# Editing a nanobody against an EthD domain-containing protein

The target is an EthD domain-containing protein from a candidate division KSB1 bacterium.

Target sequence: MTQQTVASSIQPLHHLYIIRNPGAVARFLENHSAILSSTLIEARRKIESHFGSQSPVILEVMRDPELHDFATLFVYGKTSLSPDEAGKRLRQFDREWFLKQSHAVLELLNFDVEYE

Starting nanobody, numbered sequentially rather than by an antibody scheme: QVQLQESGGGLVQAGGSLRLSCAASGTSFIIDFMGWYRQAPGKEREFVAAIDTDGDADYADSVKGRFTISRDNAKNTVYLQMNSLKPEDTAVYYCAVLIVTDSPFRYAIYWGQGTQVTVSS

Structure prediction before any mutation:
Amino acid sequence: MTQQTVASSIQPLHHLYIIRNPGAVARFLENHSAILSSTLIEARRKIESHFGSQSPVILEVMRDPELHDFATLFVYGKTSLSPDEAGKRLRQFDREWFLKQSHAVLELLNFDVEYE
Amino acid sequence: QVQLQESGGGLVQAGGSLRLSCAASGTSFIIDFMGWYRQAPGKEREFVAAIDTDGDADYADSVKGRFTISRDNAKNTVYLQMNSLKPEDTAVYYCAVLIVTDSPFRYAIYWGQGTQVTVSS
């Protein structure tokens, strides 16, 4: 498999996600590309089925300020739902899909909501 | 700091039963999910079962009808009743908890150290 450029690693995701700091996200995906890129495409559909198709969903690499060189990819959707309803939907999303993913995915991705 | 203590593993004959337990301590946050994963030699860790605070459970297809997950919210303890065990169930079983906080750095899965289950034919 030939190496991909940074821009090509995130092109399939641009129509699915708002990508913050796309250079950092592209580099993160290159380190994990085969598993995470396909996972993120599927995840967008699962987020839509649980939260609706009109909510913005954001990708952002976050570094733990206490653990140097440790980074994860955060996937969070904006929602106007109440905390109780958003929490129930996030639990359904986790149970039906996220918790069944590979160990690598479970260690590298974090799914959450952000209230509007 | 979250700590997970597994117990109940061991050696059992095919067709037998075991009951695993895992107690979580060291957190004041609600544990949204408690669950079990397993890792056989030379294989990746795989999902077995999970249960939320309301008691809604889900299972891997390979264990449906044989395994039952349950949880005691007052004790922050999860159980896995494993019936009709098969040699292919031989694995290290890991307790896992998912804690969702209001901080972006604390939404994570925490893992136990694992307990060995060996099913002999």
């Amino acid at each position: 498999m030939t190496q991909q450029t940074v821009a090509s690693s995130i092109q399939p995701l641009h129509h699915l996600y708002i990508i913050r700091n796309p250079g950092a996200v592209a580099r993160f995906l290159e380190n994990h590309s085969a598993i995470l890129s396909s996972t993120l495409i599927e995840a967008r559909r699962k987020i839509e089925s649980h939260f609706g198709s009109q909510s913005p969903v954001i990708l952002e690499v976050m570094r733990d300020p206490e653990l140097h060189d440790f980074a994860t990819l955060f996937v969070y959707g904006k929602t106007s739902l109440s905390p109780d309803e958003a929490g129930k939907r996030l639990r359904q999303f986790d149970r039906e899909w996220f918790l069944k993913q590979s160990h690598a995915v479970l260690e590298l991705l974090n799914f959450d909501v952000e209230y509007e | 700091q979250v700590q997970l203590q597994e117990s109940g593993g061991g050696l059992v004959q095919a067709g037998g039963s075991l009951r695993l337990s895992c107690a979580a301590s060291g957190t004041s946050f609600i544990i949204d999910f408690m669950g079990w994963y397993r890792q056989a030699p030379g294989k990746e860790r795989e999902f077995v079962a999970a249960i939320d605070t309301d008691g809604d459970a889900d299972y891997a297809d390979s264990v449906k009808g044989r395994f039952t997950i349950s949880r005691d919210n007052a004790k922050n303890t999860v159980y896995l009743q494993m019936n009709s065990l098969k040699p292919e169930d031989t694995a290290v079983y890991y307790c896992a908890v998912l804690i969702v906080t209001d901080s972006p750095f604390r939404y994570a899965i925490y893992w136990g150290q694992g307990t060995q289950v060996t099913v002999s034919s």

All structures and binding changes here are computed, and none has been checked by experiment.

## Phe105Tyr and Tyr107Phe

What if a hydroxyl moves between these CDR3 rings? Phe105 rests against target Met62 and Pro65, while Tyr107 contacts target Asn110 and hydrogen-bonds to Asp94 and the Phe111 backbone.

Result: computed binding holds level, and the start remains the running best. Tyr105 meets target Phe74, and Phe107 lies against target Phe98 and Asn110. New packing may offset the lost hydrogen bonds.

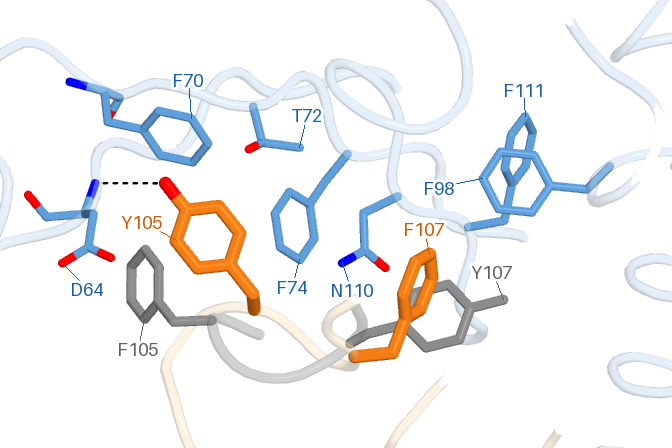
Phe105Tyr and Tyr107Phe with target Phe74, Phe98 and Asn110, showing old side chains in gray, new ones in orange and target residues in blue. Here and below, any dashes link polar atoms that lie close in one sampled model; the discussion ignores those that don't recur across predictions.

## Thr101Val and Phe105Leu

Do aliphatic side chains suit CDR3? Thr101 has no steady partner, and Phe105 touches target Met62 and Pro65.

Result: the score is about even, so neither edit stays. Val101 remains free, and Leu105 settles against target Thr72 and Phe74, suggesting that a ring is optional here.

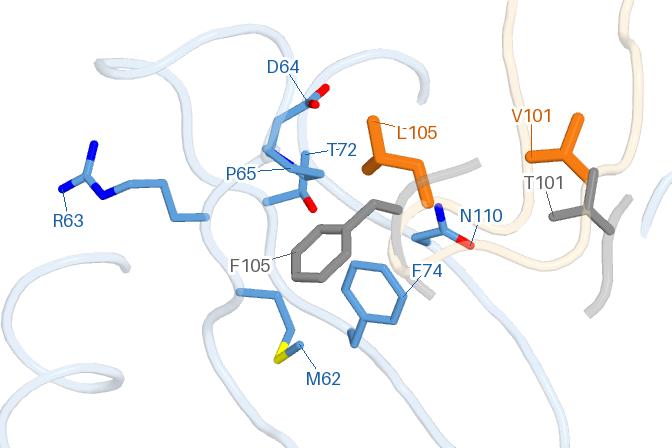
Phe105Leu and Thr101Val with target Met62, Pro65, Thr72 and Phe74.

## Phe33Thr and Asp56Ile

What comes of shrinking a CDR1 ring and removing a CDR2 charge? Phe33 spans target Arg91, Asp94, Arg95 and Leu99, and Asp56 leans on target Arg95.

Result: a predicted gain, and the new running best. Thr33 keeps only target Leu99, but binder Leu98 now reaches it too. Ile56 lies along target Arg95, whose hydrocarbon stem may suit a nonpolar neighbor. Neither edit can be credited alone.

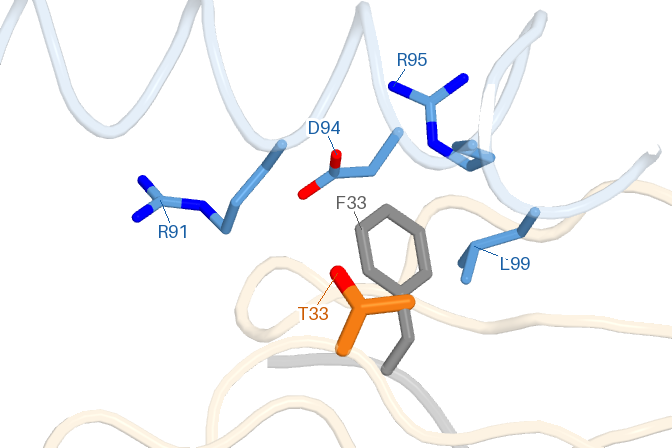
Phe33Thr with target Arg91, Asp94, Arg95 and Leu99.

## Ile56Val and Phe105Tyr

How much do a carbon and a hydroxyl matter? Ile56 contacts target Arg95, while Phe105 now covers target Met62 through Pro65, Phe70 and Phe74.

Result: no real change in predicted binding, and the running best stands. Val56 retains target Arg95. Tyr105 only grazes target Asp112, so the ring's broad contact appears dispensable.

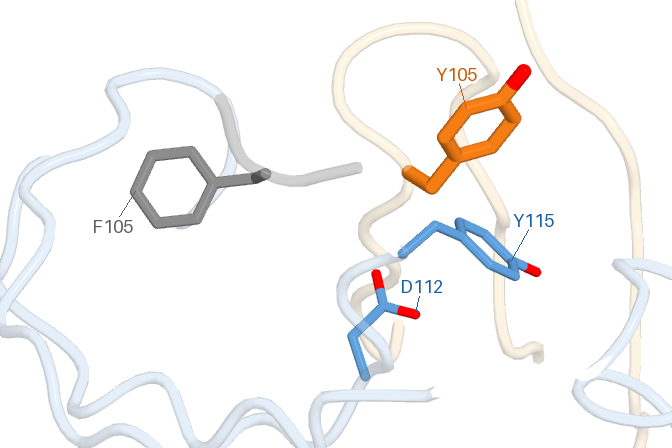
Phe105Tyr with target Asp112 and Tyr115, the old binder overlaid on the new pose.

## Asp54Glu and Tyr107Phe

What do a longer acid and a plainer ring do? CDR2's Asp54 brushes target Arg91, and Tyr107 sits against target Leu90 and Asp112.

Result: a tie by the score, so both are dropped. Glu54 forms a salt bridge with target Arg91, while Phe107 only skims target Phe74 and Asn110. The bridge may be offset by weaker CDR3 packing.

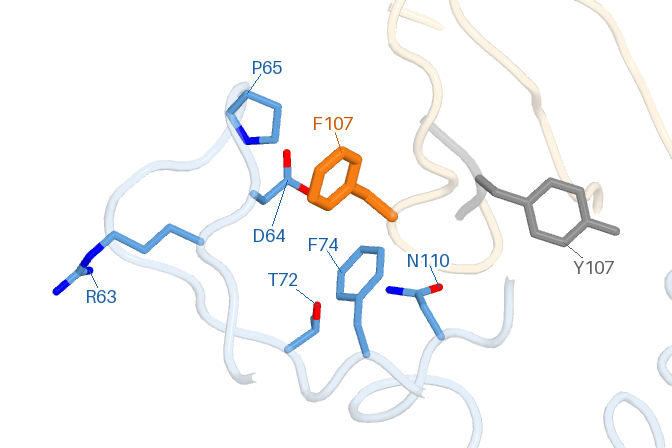
Tyr107Phe with target Phe74 and Asn110, the old binder overlaid on the new pose.

## Thr33Lys, Phe105Thr and Ala108Asn

How does a more polar surface fare? Thr33 touches target Leu99, Phe105 covers the patch around target Pro65 and Phe74, and Ala108 brushes target Asn110.

Result: a large predicted loss, and the edits are discarded. The complex cannot be modeled reliably, leaving no contacts to interpret. Lysine's charge near target Arg91 and Arg95 is one possible cause.

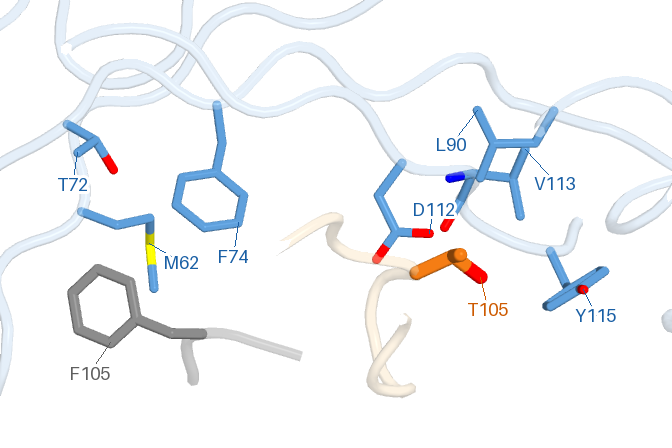
Phe105Thr with target Met62, Thr72 and Phe74, the variant overlaid on the earlier design's pose.

## Asp58Asn, Leu98Tyr and Ile109Val

What happens when CDR2 and CDR3 change together? Asp58 touches target Arg95 and forms a salt bridge with Lys100. Binder Leu98 contacts target Asp94 and Leu99, and Ile109 meets target Leu106.

Result: computed binding goes down sharply, and the running best is unchanged. The binder's placement is too uncertain to show which edit is responsible.

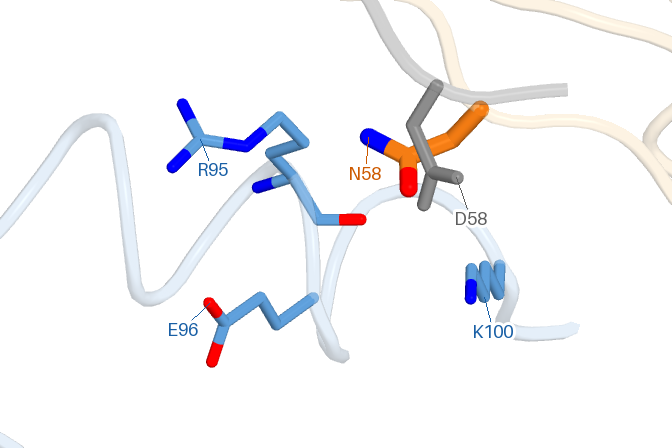
Asp58Asn with target Arg95, Glu96 and Lys100.

## Thr33Phe, Asp58Ala and Leu98Phe

What about adding rings while removing an acid? Thr33 and Leu98 both touch target Leu99, with Leu98 also meeting target Asp94. Asp58 contacts target Arg95 and pairs with Lys100.

Result: this design is superior by the score and becomes the running best, retaining Ile56. Phe33 regains target Arg91, Asp94 and Arg95, and shares target Leu99 with binder Phe98. Ala58 keeps target Arg95 but gives up the salt bridge.

The pose shifts, bringing binder Arg106 against target Leu90 and into a salt bridge with Asp94. Aromatic cover over the target helix and this new pairing plausibly help, though the edits' contributions are not separated.

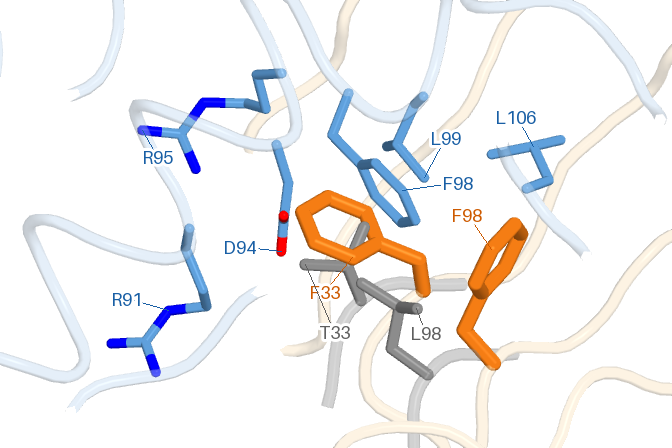
Thr33Phe and Leu98Phe with target Arg91, Asp94, Arg95 and Leu99.

## Asp32Ile, Ala57Pro and Ala108Asp

Does the interface's rim matter? Asp32 and Ala57 lightly touch target Arg91 and Arg95, respectively, and Ala108 has no regular partner.

Result: predicted binding is essentially unchanged, and nothing carries forward. Ile32 sits more firmly against target Arg91, Pro57 stays marginal, and Asp108 remains free. These positions seem peripheral.

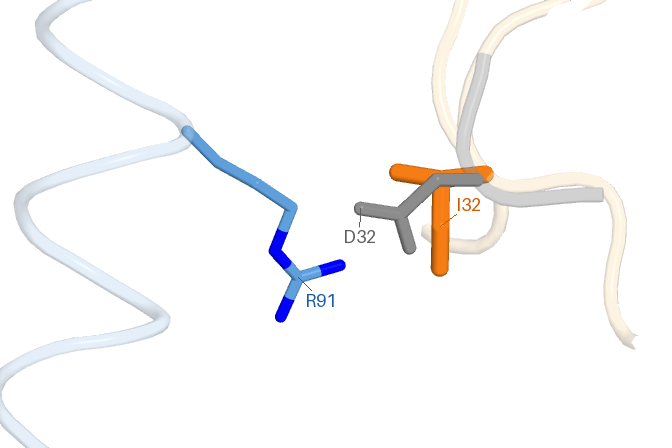
Asp32Ile with target Arg91.

## Ile56Gly, Ala58Pro and Tyr107Asn

What follows from reshaping CDR2 and replacing a CDR3 ring? Ile56 and Ala58 contact target Arg95. Tyr107 lies against target Asp94 and Phe98, hydrogen-bonding to the former.

Result: the design is far inferior by the score and is set aside. Pro58 keeps target Arg95, but Gly56 scarcely reaches it, and Asn107 only brushes target Asn110. Binder Asp32 also ends up near the like-charged target Asp94. Lost packing at both sites is a likely cause.

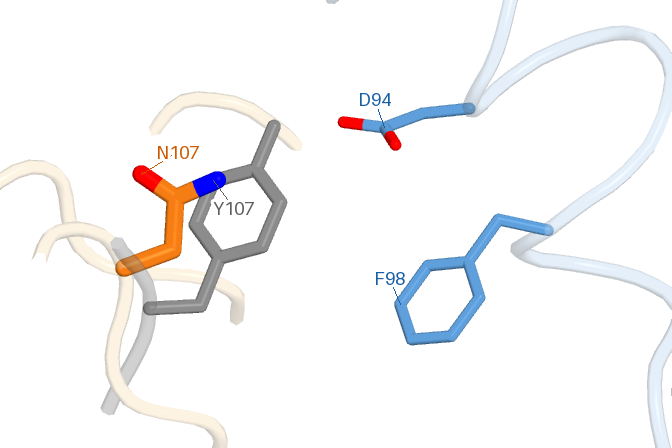
Tyr107Asn with target Asp94 and Phe98.

## Phe33Tyr, Phe105Trp and Tyr107Trp

How do bigger aromatics fit? Phe33 spans target Arg91, Asp94, Arg95 and Leu99. Phe105 touches target Asp64, Thr72 and Phe74, and Tyr107 meets target Asp94 and Phe98.

Result: computed binding holds steady, so the running best stays. Tyr33 hydrogen-bonds to target Asp94 but loses the arginines. Trp105 spreads further and hydrogen-bonds to target Thr72, while Trp107 keeps tyrosine's packing without its hydrogen bond. These sites apparently accept different rings.

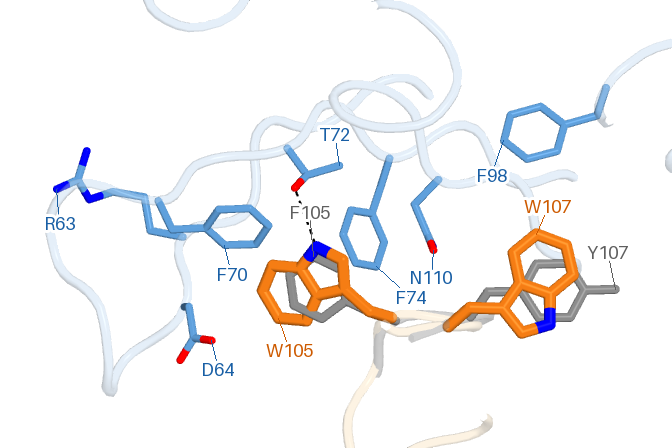
Phe105Trp and Tyr107Trp with target Thr72, Phe74 and Phe98.

## Asp32Gly, Arg106Thr and Ile109Phe

What do these changes of size do? Asp32 grazes target Arg91, and Ile109 contacts target Leu106. Binder Arg106 lies against target Leu90, Phe111 and Asp112, forms a salt bridge with Asp94, and makes backbone-involving hydrogen bonds with Asn110 and Phe111.

Result: a steep predicted loss, and no edit is kept. The pose moves, Gly32 loses contact, and Thr106 touches only target Phe74. Phe109 still meets target Leu106, so the vanished arginine network is the leading suspect.

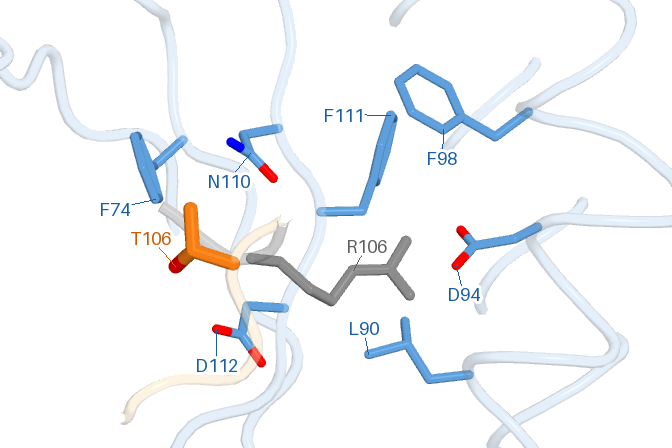
Arg106Thr with target Phe74, Leu90, Asp94 and Phe111.

## Ile31Val and Ala57Pro

Do small edits in CDR1 and CDR2 register? Ile31 has no lasting target contact, and Ala57 skims target Arg95.

Result: the score is about the same, leaving the running best in place. Val31 and Pro57 behave like their predecessors, probably because both sit outside the core interface.

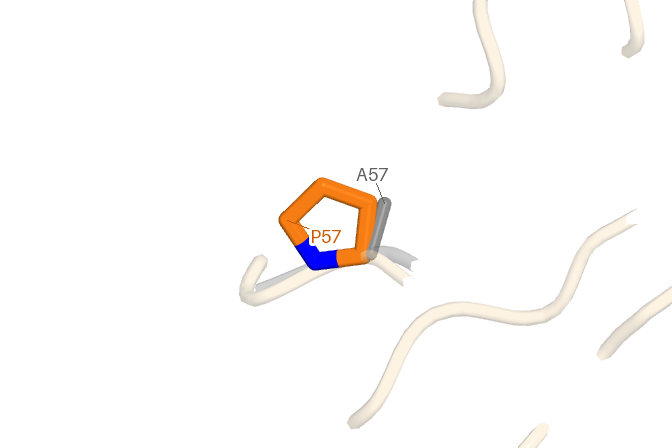
Ala57Pro, with no target residue near enough to draw.

## Phe33Asn, Arg106Ile and Tyr107Ile

How do shorter side chains fare around target Asp94? Binder Phe33 touches that acid, Arg106 pairs with its charge, and Tyr107 hydrogen-bonds to it.

Result: computed binding goes down a long way, and the edits are dropped. Asn33 keeps only target Leu99, Ile106 makes glancing contacts, and Ile107 has no steady partner. Losing this grip on target Asp94, with binder Asp32 now nearby, likely explains the fall.

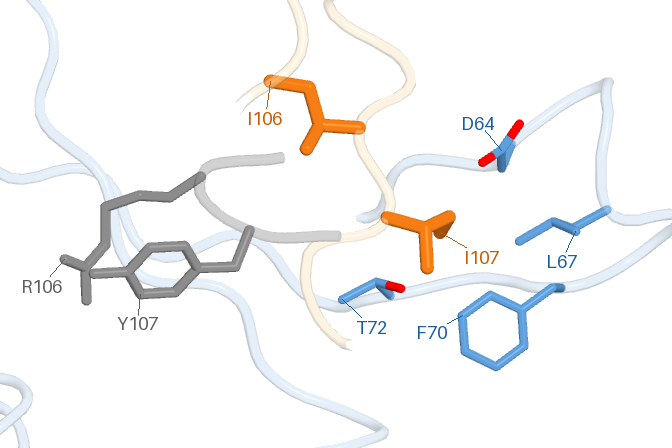
Arg106Ile and Tyr107Ile with target Asp64, Leu67, Phe70 and Thr72, the old binder overlaid on the new pose.

## Ala50Leu, Ala57Gln and Ile109Trp

What does extra bulk do? Ala50 and Ala57 brush target Leu99 and Arg95, respectively, while Ile109 rests against target Leu106.

Result: much inferior by the score, so the running best remains. Leu50 reaches target Arg95 and Leu99, but binder Ala58 and framework Phe47 lose those respective contacts. Gln57 touches nothing steadily, and Trp109 only grazes target Leu106 and Glu107. Crowding may displace the existing packing.

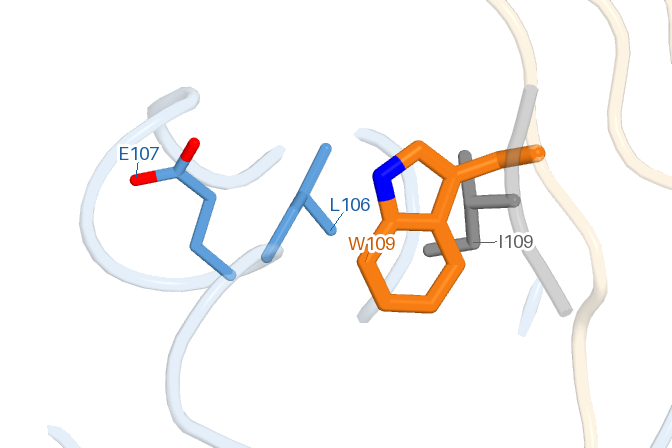
Ile109Trp with target Leu106 and Glu107.

## Phe29Gly, Phe105Lys and Ala108Asp

What about trading rings for flexibility and charge? Phe29 and Ala108 lack steady partners, and Phe105 contacts target Asp64, Thr72 and Phe74.

Result: neither a predicted gain nor a loss, and the edits are not retained. Gly29 and Asp108 stay free, while Lys105 lies against target Phe74 and Asn110. Its long stem may stand in for the ring.

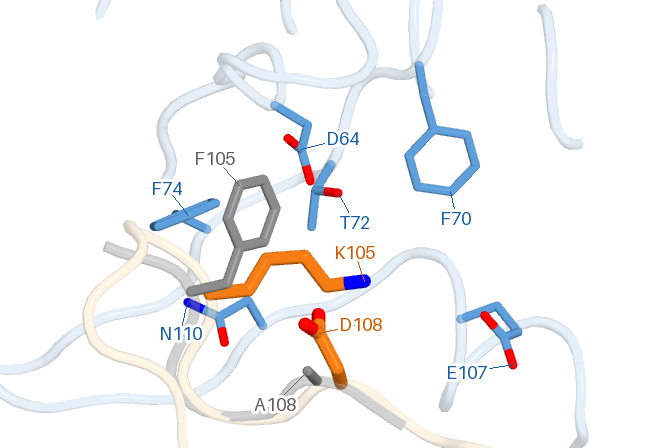
Phe105Lys and Ala108Asp with target Thr72, Phe74 and Asn110.

## Pro104Thr, Tyr107Phe and Ile109Arg

How does CDR3 respond to a new pattern of polar groups? Pro104 touches target Phe74, Tyr107 meets target Asp94 and Phe98, and Ile109 contacts target Leu106.

Result: a predicted loss, so the running best stands. Thr104 loosens its contact, and Phe107 adds target Leu99 but cannot hydrogen-bond to Asp94. Arg109 hydrogen-bonds to target Asn110 and the backbone of target Leu106 and Leu109, while binder Arg106 loses its bond to Asn110. The new bonds may not repay the disturbed loop.

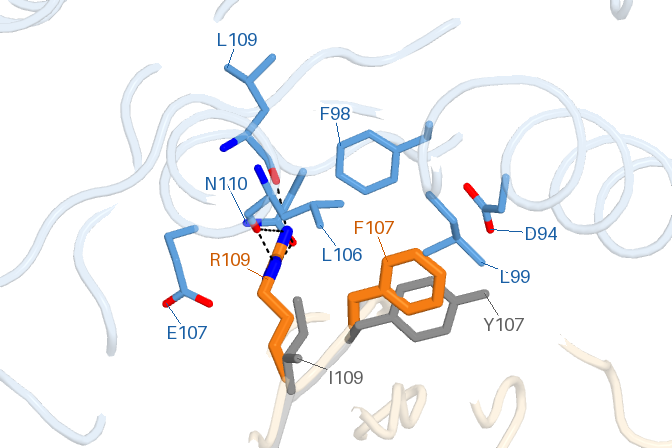
Tyr107Phe and Ile109Arg with target Asp94, Phe98, Leu106 and Asn110.

## What this target wants

The overall best is the Thr33Phe, Asp58Ala and Leu98Phe design, with far better predicted binding than the start and a confidently modeled interface. Since Phe33 is restored, its net edits are Asp56Ile, Asp58Ala and Leu98Phe.

Final sequence: QVQLQESGGGLVQAGGSLRLSCAASGTSFIIDFMGWYRQAPGKEREFVAAIDTDGIAAYADSVKGRFTISRDNAKNTVYLQMNSLKPEDTAVYYCAVFIVTDSPFRYAIYWGQGTQVTVSS

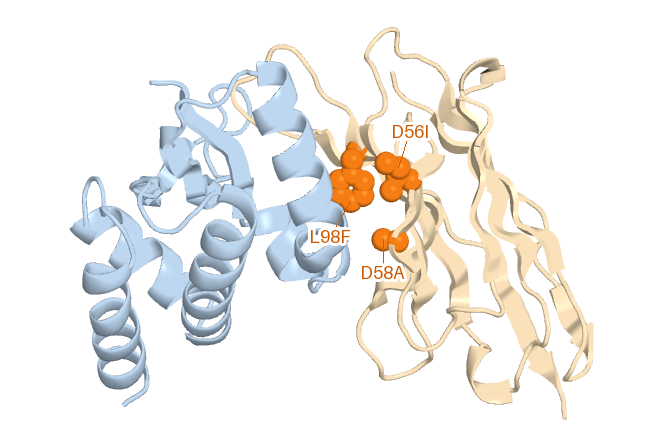
The final complex, with the target pale blue, the binder pale orange and side chains that differ from the start as orange spheres.

The predictions favor nonpolar cover over target Arg95 and Leu99: Ile or Val at binder position 56, a small Ala58, and rings at 33 and 98, although Thr33 also works in one pose. Binder Asp52 supplies a salt bridge to target Arg95.

Around target Asp94 and Phe98, they favor binder Arg106 and an aromatic at 107, whose hydroxyl appears optional. Binder Ile109 and framework Tyr37 and Trp111 cover target Leu106, while framework Phe47 meets target Leu99 and Lys100. Binder position 105 is permissive, accepting aromatics, Leu or Lys.

The models argue against shortening binder Arg106, removing the ring at 107, replacing Ile109, putting Lys or Asn at 33, or crowding position 50. Each appears only in combination with other edits, so the individual blame remains an inference.